The target is an ACT domain-containing protein from Acidihalobacter, possibly a single domain of it: MNHELQIIARPQTGALERILRTLRVRGFEVQRMHADFDTARERFHLGVWLQGERAPDVLERQLLRLAEVETVLAVHASTRSAAV

The starting binder is a 126-residue nanobody: QVQLVESGGGLVQAGGSLRLSCAASGNISSNNARGWYRQTPGSQRELVATITSSSYNYAGNTNYVDSVKGRFTISGDNAKNTVYLQMSSLKPEDTAVYYCNLFQREPGSERFGEYWGQGTQVTVSS

Predicted complex (target, then binder):
Amino acid sequence: MNHELQIIARPQTGALERILRTLRVRGFEVQRMHADFDTARERFHLGVWLQGERAPDVLERQLLRLAEVETVLAVHASTRSAAV
Amino acid sequence: QVQLVESGGGLVQAGGSLRLSCAASGNISSNNARGWYRQTPGSQRELVATITSSSYNYAGNTNYVDSVKGRFTISGDNAKNTVYLQMSSLKPEDTAVYYCNLFQREPGSERFGEYWGQGTQVTVSS
């Protein structure tokens, strides 16, 4: 099963490693990763595309336990808002 | 393309309550994350609470800074594209400018956007 998570975190020492370790320990394999560092705000946006057998909702809660992780968003196929 | 408008700030006595609102408009994905941050002069903006759109009616994907747990509740109303921060048992140290935040994958794109409101002042006296 394939999942996409978007993560906003503070770039504390070892933060990326802790996020990736959490993914691995929970049985998810990273297929694609994209990271953008916002130096003005000292945080980074990490997008990961994962393959794994488990539902990702437990993973989201586990990532949020990391002190540096502020937001975890599971990405679905988007639908435009009604405003036009 | 996304605009966020905060409301509900003001002056309140310690122990009091306020409810902040953040209405979002523009090109908003049905799958987004919302949050509240706060800032005092001379400090970095800090997390208060976050919620994902899939969690508006469920507590599973909320996140709170420890200092507000049990006192603040984030919630959302998808029909209005609005999130709320219910603040109770307010303390003088909660005094700050409160900013709402929206994070999404931009509709029709592989890019992500992060948007901020202009902020609303919350002042907790004595």

The site spans target strands bearing Gln6, Ile8, His45 and Leu73, along with a helix bearing Glu60 and Leu64. The nanobody meets it with both CDR loops and framework, where Tyr37, Leu47 and Asn63 join CDR2's Thr50 around target Glu70. Numbering runs sequentially along each chain, without an antibody scheme.

Every structure and binding outcome here is computed rather than measured. Each variant carries one or more swaps in the binder and is compared with the parent, the best design so far, which it replaces only if it does better.

Problem: CDR3's Glu114 forms a salt bridge with target Arg43 and a hydrogen bond with His45. Is the Glu114 to Tyr variant predicted to bind less well than the starting design?

Solution: No, about as well. Tyrosine gives up both links but rests against target Arg41 and makes a backbone hydrogen bond to it, apparently an even trade. Glu114 stays.

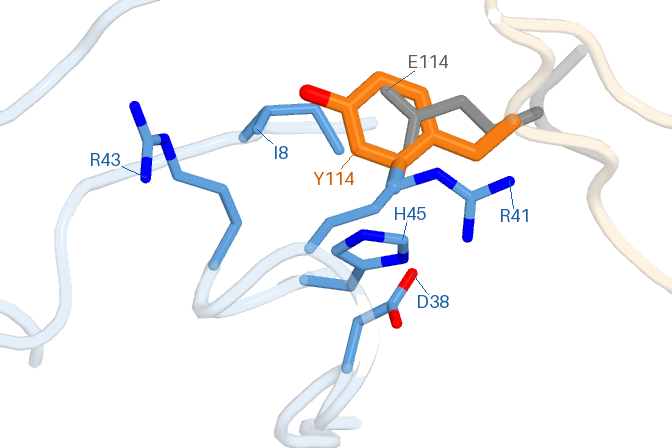
Glu114 to Tyr near target Arg41, Arg43 and His45, with the old side chain gray, the new one orange and target residues blue. Only one of the repeated predictions is pictured each time, with dashes for its possible hydrogen bonds; the text follows the consensus of the predictions, so the two can differ.

Problem: Does Glu114 to Pro, at the same link to target Arg43 and His45, compromise predicted recognition?

Solution: No, recognition improves, and this becomes the parent. Proline sits against target His45 and the pose shifts. Binder Asn31 trades its hydrogen bond to target Ala74 for contact with Val75, while binder Phe103 leaves target Leu73. Binder Arg45 gains a backbone hydrogen bond to target Arg43, though it also nears the like-charged Arg41. Proline restricts the backbone and may favor this new seating.

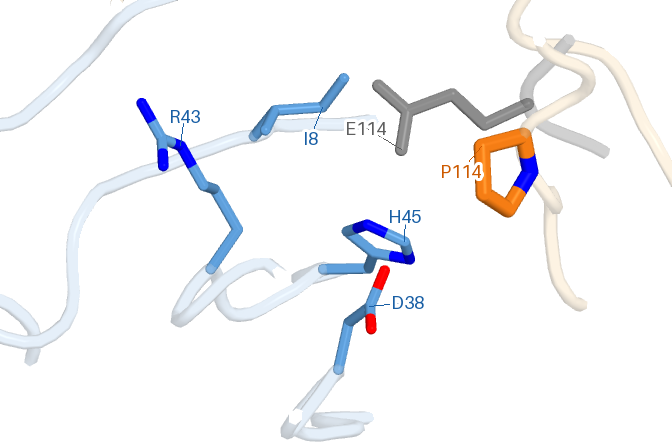
Glu114 to Pro beside target Ile8, Arg43 and His45.

Problem: CDR3's Glu110 pairs with target Arg32 and touches His34 and Trp49. What does Glu110 to Asp do to predicted affinity?

Solution: Nothing meaningful, so the parent stands. The shorter acid loses target His34 but keeps Trp49 and the salt bridge to Arg32, suggesting that reach is negotiable here.

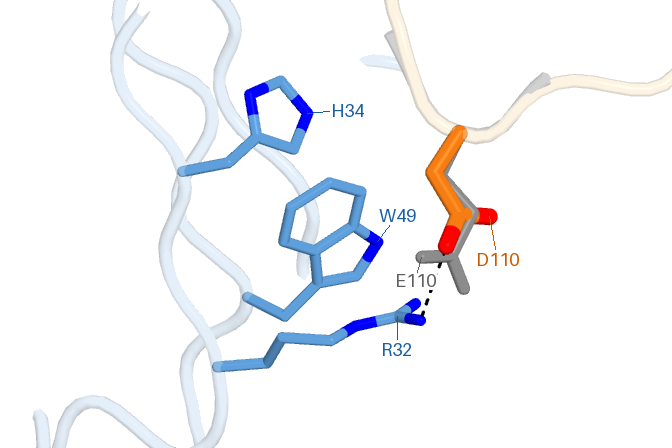
Glu110 to Asp beside target Arg32, His34 and Trp49.

Problem: CDR3's Phe103 lies against target Gln6, Ile8 and His45. Does the Phe103 to Tyr variant lose predicted affinity?

Solution: No, affinity is preserved. The ring keeps its neighbors and adds a hydrogen bond to target Gln6, which perhaps only repays the cost of taking a hydroxyl out of water. Phe103 stays.

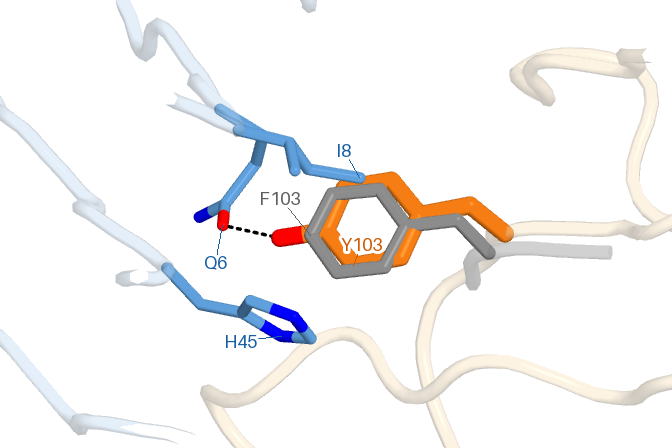
Phe103 to Tyr among target Gln6, Ile8 and His45.

Problem: CDR1's Arg34 has no lasting contact with the target. Is the Arg34 to Met variant expected to bind less well?

Solution: No, just as well, and the parent is unchanged. Methionine makes no steady contact either. Elsewhere, binder Asn31 returns from target Val75 to Ala74, binder Gln44 releases target Glu42, and binder Glu110 leaves target Trp49, with no net effect.

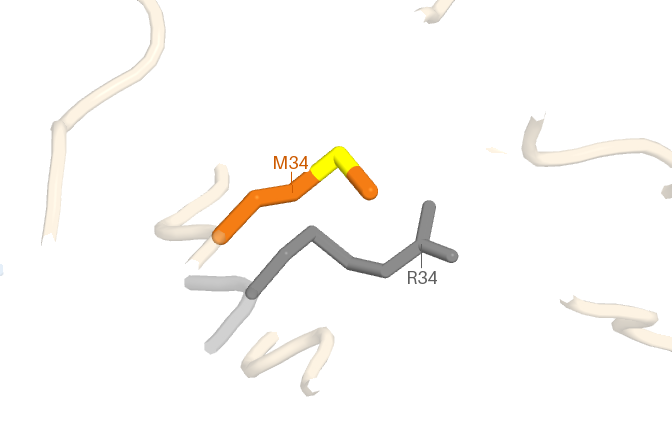
Arg34 to Met, with no target residue near enough to draw.

Problem: CDR1's Ser30 also lacks a steady partner. Does Ser30 to Asn compromise modelled recognition?

Solution: No, recognition is unaffected. Asparagine finds no partner, and a new hydrogen bond from binder Tyr56 to target His76 brings no clear benefit. Ser30 stays.

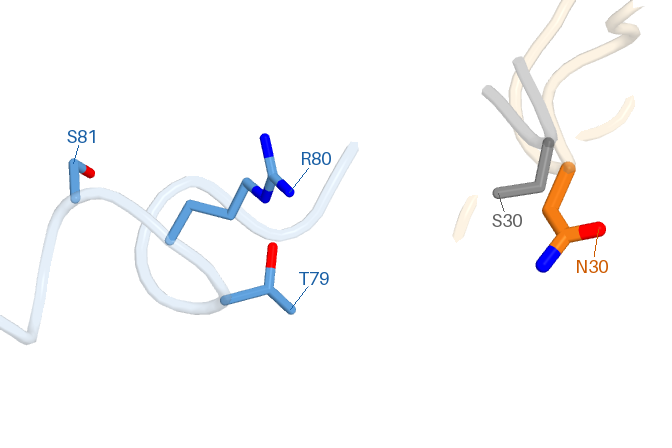
Ser30 to Asn near target Thr79, Arg80 and Ser81.

Problem: In CDR1, Gly26 makes no steady contact and Asn31 touches target Val75, while CDR2's Ser53 grazes target Leu73. What do Gly26 to Ile, Asn31 to Glu and Ser53 to Asp together do to predicted affinity?

Solution: They lower it sharply and are dropped. The model cannot place the binder reliably. Acids may be unwelcome beside hydrophobic side chains, or losing glycine may strain the loop, but no single swap can be blamed.

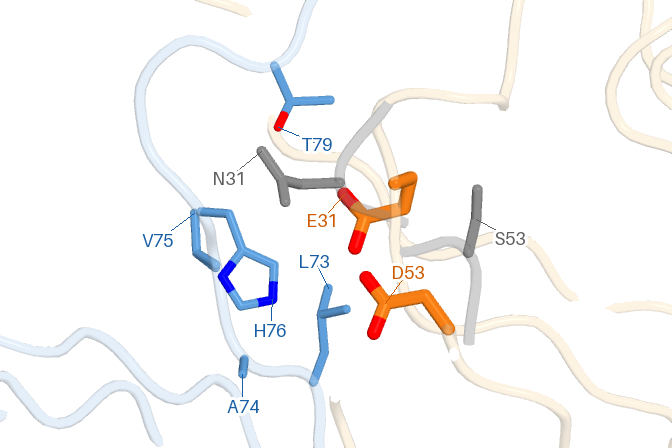
Asn31 to Glu and Ser53 to Asp, overlaid on the parent's pose near target Leu73, Ala74 and Val75.

Problem: Binder Asn31 touches target Val75, binder Arg105 pairs with target Glu4, and binder Glu110 meets target Arg32, His34 and Trp49. Does a variant with Asn31 to Lys, Arg105 to Lys and Glu110 to Pro lose predicted affinity?

Solution: Yes, a great deal, so the parent stands. The lysines keep the old partners, but Pro110 loses its hold, the pose shifts, and binder Phe112 leaves target Leu73. The missing salt bridge to target Arg32 is a plausible cause, though it is not tested alone.

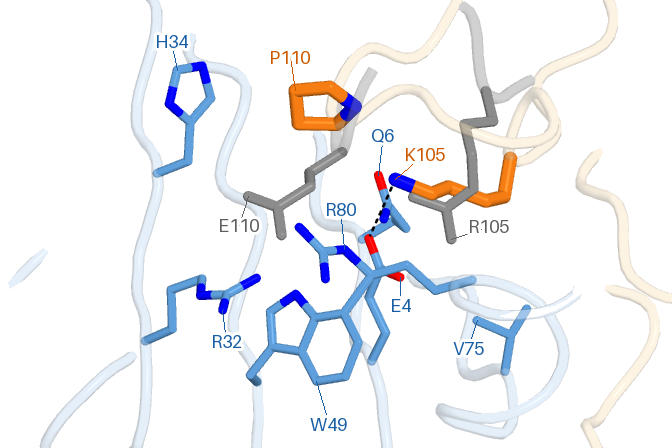
Glu110 to Pro and Arg105 to Lys near target Glu4, Arg32, His34 and Trp49.

Problem: Binder Asn31 still rests against target Val75. Is the Asn31 to Pro variant predicted to bind less well?

Solution: No, it binds better and becomes the parent. Proline touches both target Leu73 and Val75, although binder Gln44 loses its hydrogen bond to target Glu42. A compact, nonpolar ring probably suits this hydrophobic patch and may also steady CDR1.

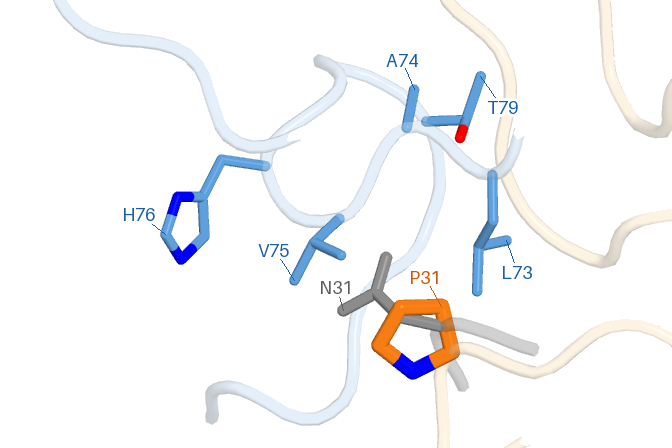
Asn31 to Pro beside target Leu73, Ala74 and Val75.

Problem: CDR2's Ser55 hydrogen-bonds to target Glu60. In CDR3, Glu110 engages target Arg32, His34 and Trp49, and Phe112 covers target Gln6, Leu73 and Val75. Do Ser55 to Tyr, Glu110 to His and Phe112 to Tyr compromise predicted recognition?

Solution: Yes, severely, and none is kept. No dependable complex emerges. Added bulk at 55, lost charge at 110 or a hydroxyl near hydrophobic residues could each contribute.

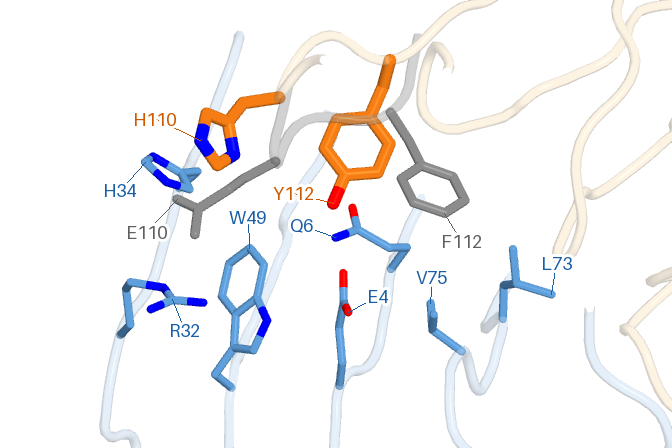
Phe112 to Tyr and Glu110 to His, overlaid on the parent's pose near target Gln6, Arg32, Trp49 and Val75.

Problem: CDR1's Ala33 brushes target Thr71 and Leu73. CDR3's Arg111 lies against target His34 and pairs with Asp36, next to binder Phe112 on target Gln6, Leu73 and Val75. What do Ala33 to Leu, Arg111 to Asn and Phe112 to Tyr do to computed affinity?

Solution: It falls steeply, and the parent remains. The binder's placement is too uncertain to read contacts from. Tyr112 is shared with the previous variant, which makes it a suspect, but leucine might equally crowd the space alanine occupies.

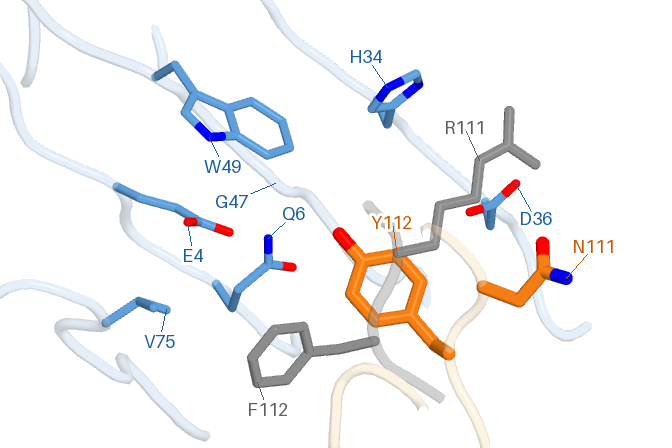
Phe112 to Tyr and Arg111 to Asn, overlaid on the parent's pose near target Gln6, His34, Asp36 and Val75.

Problem: CDR2's Tyr56 hydrogen-bonds to target His3 and nestles among Pro56, Asp57, Glu60, Ala74, His76 and Ala77. In CDR3, Asn101 skims target Ile8 and Arg105 pairs with target Glu4. Does a variant with Tyr56 to Phe, Asn101 to Ser and Arg105 to His lose predicted affinity?

Solution: Yes, heavily, and it is set aside. No convincing pose is found. Phenylalanine lacks tyrosine's hydroxyl and histidine is mostly uncharged, so these modest-looking swaps may remove polar anchors together.

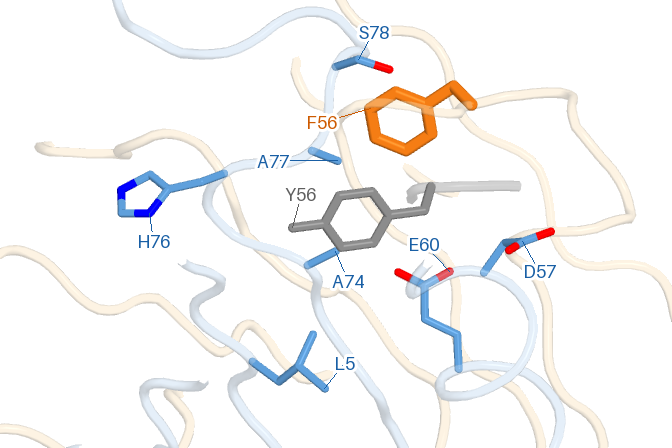
Tyr56 to Phe, overlaid on the parent's pose near target Asp57, Glu60, Ala74 and His76.

Problem: CDR3's Pro107 makes no steady target contact. Is the Pro107 to Val variant expected to bind less well?

Solution: Yes, far less well, and the model no longer settles on a pose. Contacts do not explain this. Proline may shape the loop so that its neighbors reach the target. Pro107 stays.

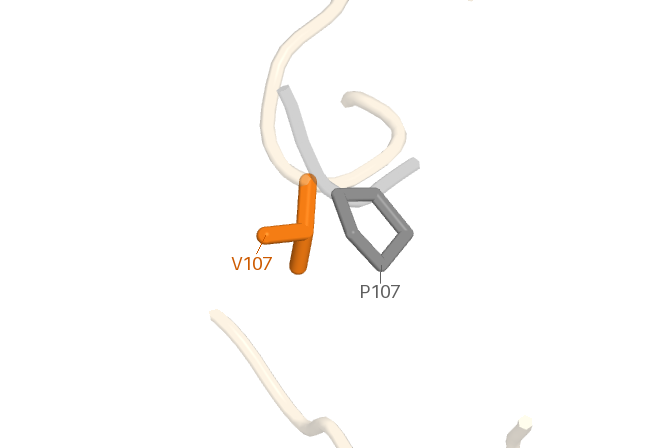
Pro107 to Val, with no target residue within drawing range.

Problem: CDR2's Thr52 leans on target Leu73. Does Thr52 to Gly compromise predicted recognition?

Solution: Yes, recognition suffers, so Thr52 stays. Glycine hardly reaches target Leu73. Binder Asn61 and Asn63 gain hydrogen bonds to target Glu60 and Val69, but binder Glu110 loses its links to target His34 and Trp49, and binder Arg111 sits less closely against target Asp36. Threonine probably fills space that helps seat the binder.

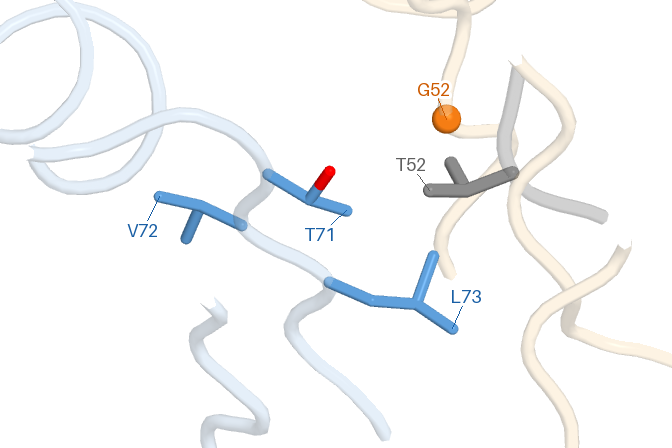
Thr52 to Gly beside target Thr71, Val72 and Leu73.

Problem: Binder Arg111 touches target His34 and forms a salt bridge with Asp36. What does Arg111 to Ile do to predicted affinity?

Solution: Affinity holds steady, and the parent is retained. Isoleucine keeps only target His34, while binder Ser54 and Asn57 gain hydrogen bonds to target Ala77 and Glu60. The salt bridge seems dispensable, so its loss alone is unlikely to explain the earlier result with Asn111.

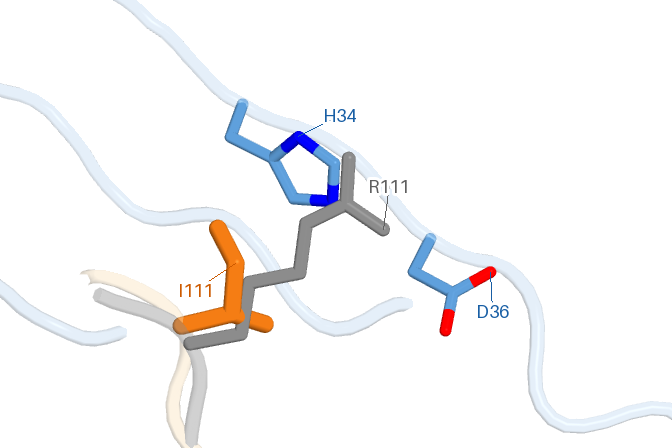
Arg111 to Ile beside target His34 and Asp36.

Problem: Binder Ser30 and Arg34 have no steady partners, while binder Glu110 engages target Arg32, His34 and Trp49. Does a variant with Ser30 to Ala, Arg34 to Met and Glu110 to Asp lose predicted affinity?

Solution: No, it gains affinity, and all three swaps enter the parent. Ala30 and Met34 make no steady contact, and Asp110 keeps target Arg32 and Trp49. Binder Asn57 gains a backbone hydrogen bond to target Glu60, while binder Pro31 leaves target Leu73. These contacts do not clearly explain the gain. Met34 and Asp110 are each neutral in an earlier parent and Ala30 is never tried alone, so credit goes to the set.

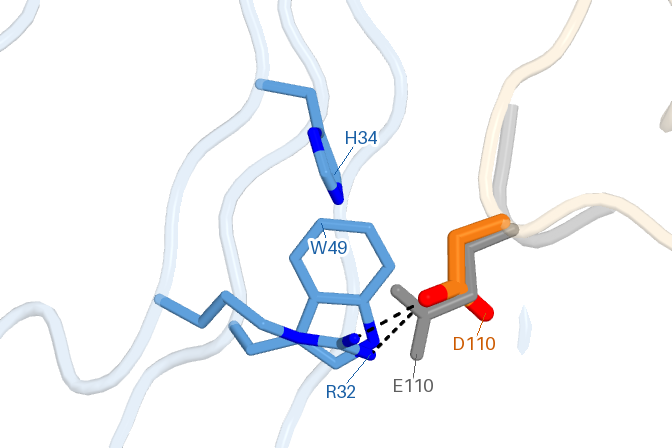
Glu110 to Asp near target Arg32, His34 and Trp49.

Problem: CDR2's Ser54 hydrogen-bonds to the backbone of target Ala74. CDR3's Phe103 covers target Gln6, Ile8 and His45, and its Phe112 covers target Gln6, Leu73 and Val75. Is a variant with Ser54 to Phe, Phe103 to Ile and Phe112 to Lys predicted to bind less well?

Solution: Yes, much less well, with no trustworthy pose, and it is discarded. Removing the aromatic rings, putting charge on a hydrophobic patch and enlarging a small polar residue are all possible causes.

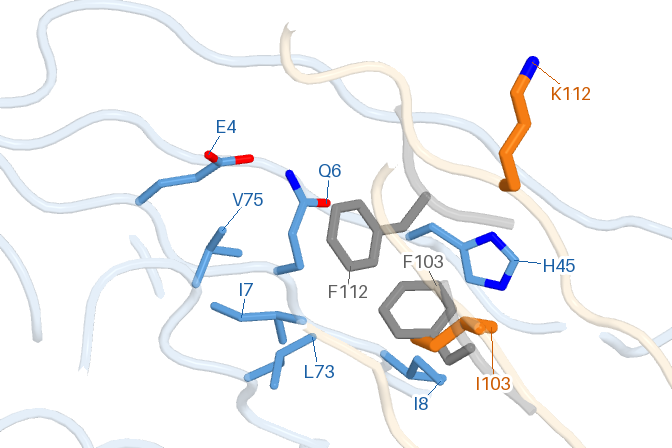
Phe112 to Lys and Phe103 to Ile, overlaid on the parent's pose near target Gln6, Ile8, His45 and Leu73.

Problem: In CDR2, Ser54 bonds to target Ala74, Tyr56 nestles among target His3, Pro56, Asp57, Glu60, Ala74 and Ala77, and Tyr58 grazes target Arg80. Do Ser54 to Glu, Tyr56 to Arg and Tyr58 to Ser compromise modelled recognition?

Solution: Yes, recognition weakens, and the parent stands. The pose shifts, Glu54 only brushes target Ala74 and His76, and Arg56 and Ser58 find no steady partners. Binder Ser55 and Asn57 also release target Glu60, and Asn57 leaves target Asp57. Losing the well-nested Tyr56 may loosen the whole loop, though its effect is not isolated.

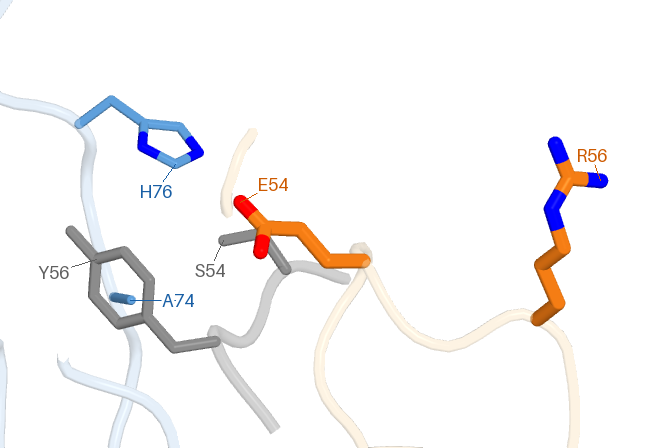
Tyr56 to Arg and Ser54 to Glu near target Ala74 and His76, with the parent overlaid on the variant's pose.

The best design carries Ser30 to Ala, Asn31 to Pro, Arg34 to Met, Glu110 to Asp and Glu114 to Pro. It is predicted to bind far better than the start, with a confidently modelled interface.

Its sequence is: QVQLVESGGGLVQAGGSLRLSCAASGNISAPNAMGWYRQTPGSQRELVATITSSSYNYAGNTNYVDSVKGRFTISGDNAKNTVYLQMSSLKPEDTAVYYCNLFQREPGSDRFGPYWGQGTQVTVSS

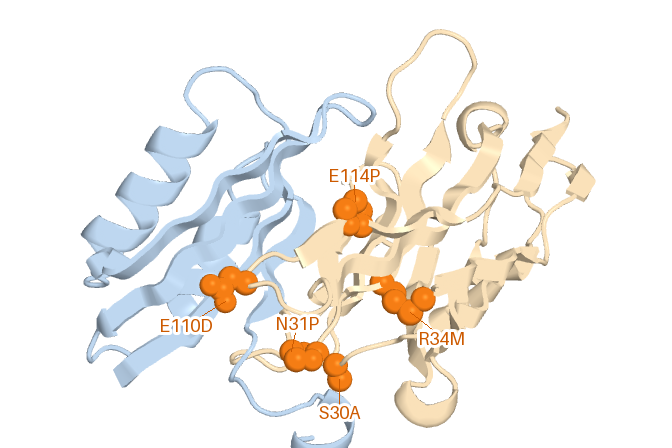
The final complex, with the target pale blue, the binder pale orange and side chains that differ from the start as orange spheres.

Against this target, the predictions favor proline at binder 31 beside target Val75, proline at 114 against target His45, and a side chain such as threonine at 52 on target Leu73. They also favor keeping Pro107, despite its lack of contacts. Phenylalanine or tyrosine serves at binder 103 over target Gln6 and Ile8, and either acid serves at 110 opposite target Arg32, while 111 accepts arginine or isoleucine.

Other positions appear worth preserving, on the weaker evidence of combined swaps. These are Phe112 on the target's hydrophobic patch, Arg105 opposite target Glu4, small polar side chains at 54 and 55, and Tyr56 between the target's helix and strand. The framework contacts around target Glu70 persist but go untested. The predictions argue against stripping the side chain from 52 or putting valine at 107 and, more tentatively, against placing charge beside target Leu73 and Val75 or disturbing several anchors at once.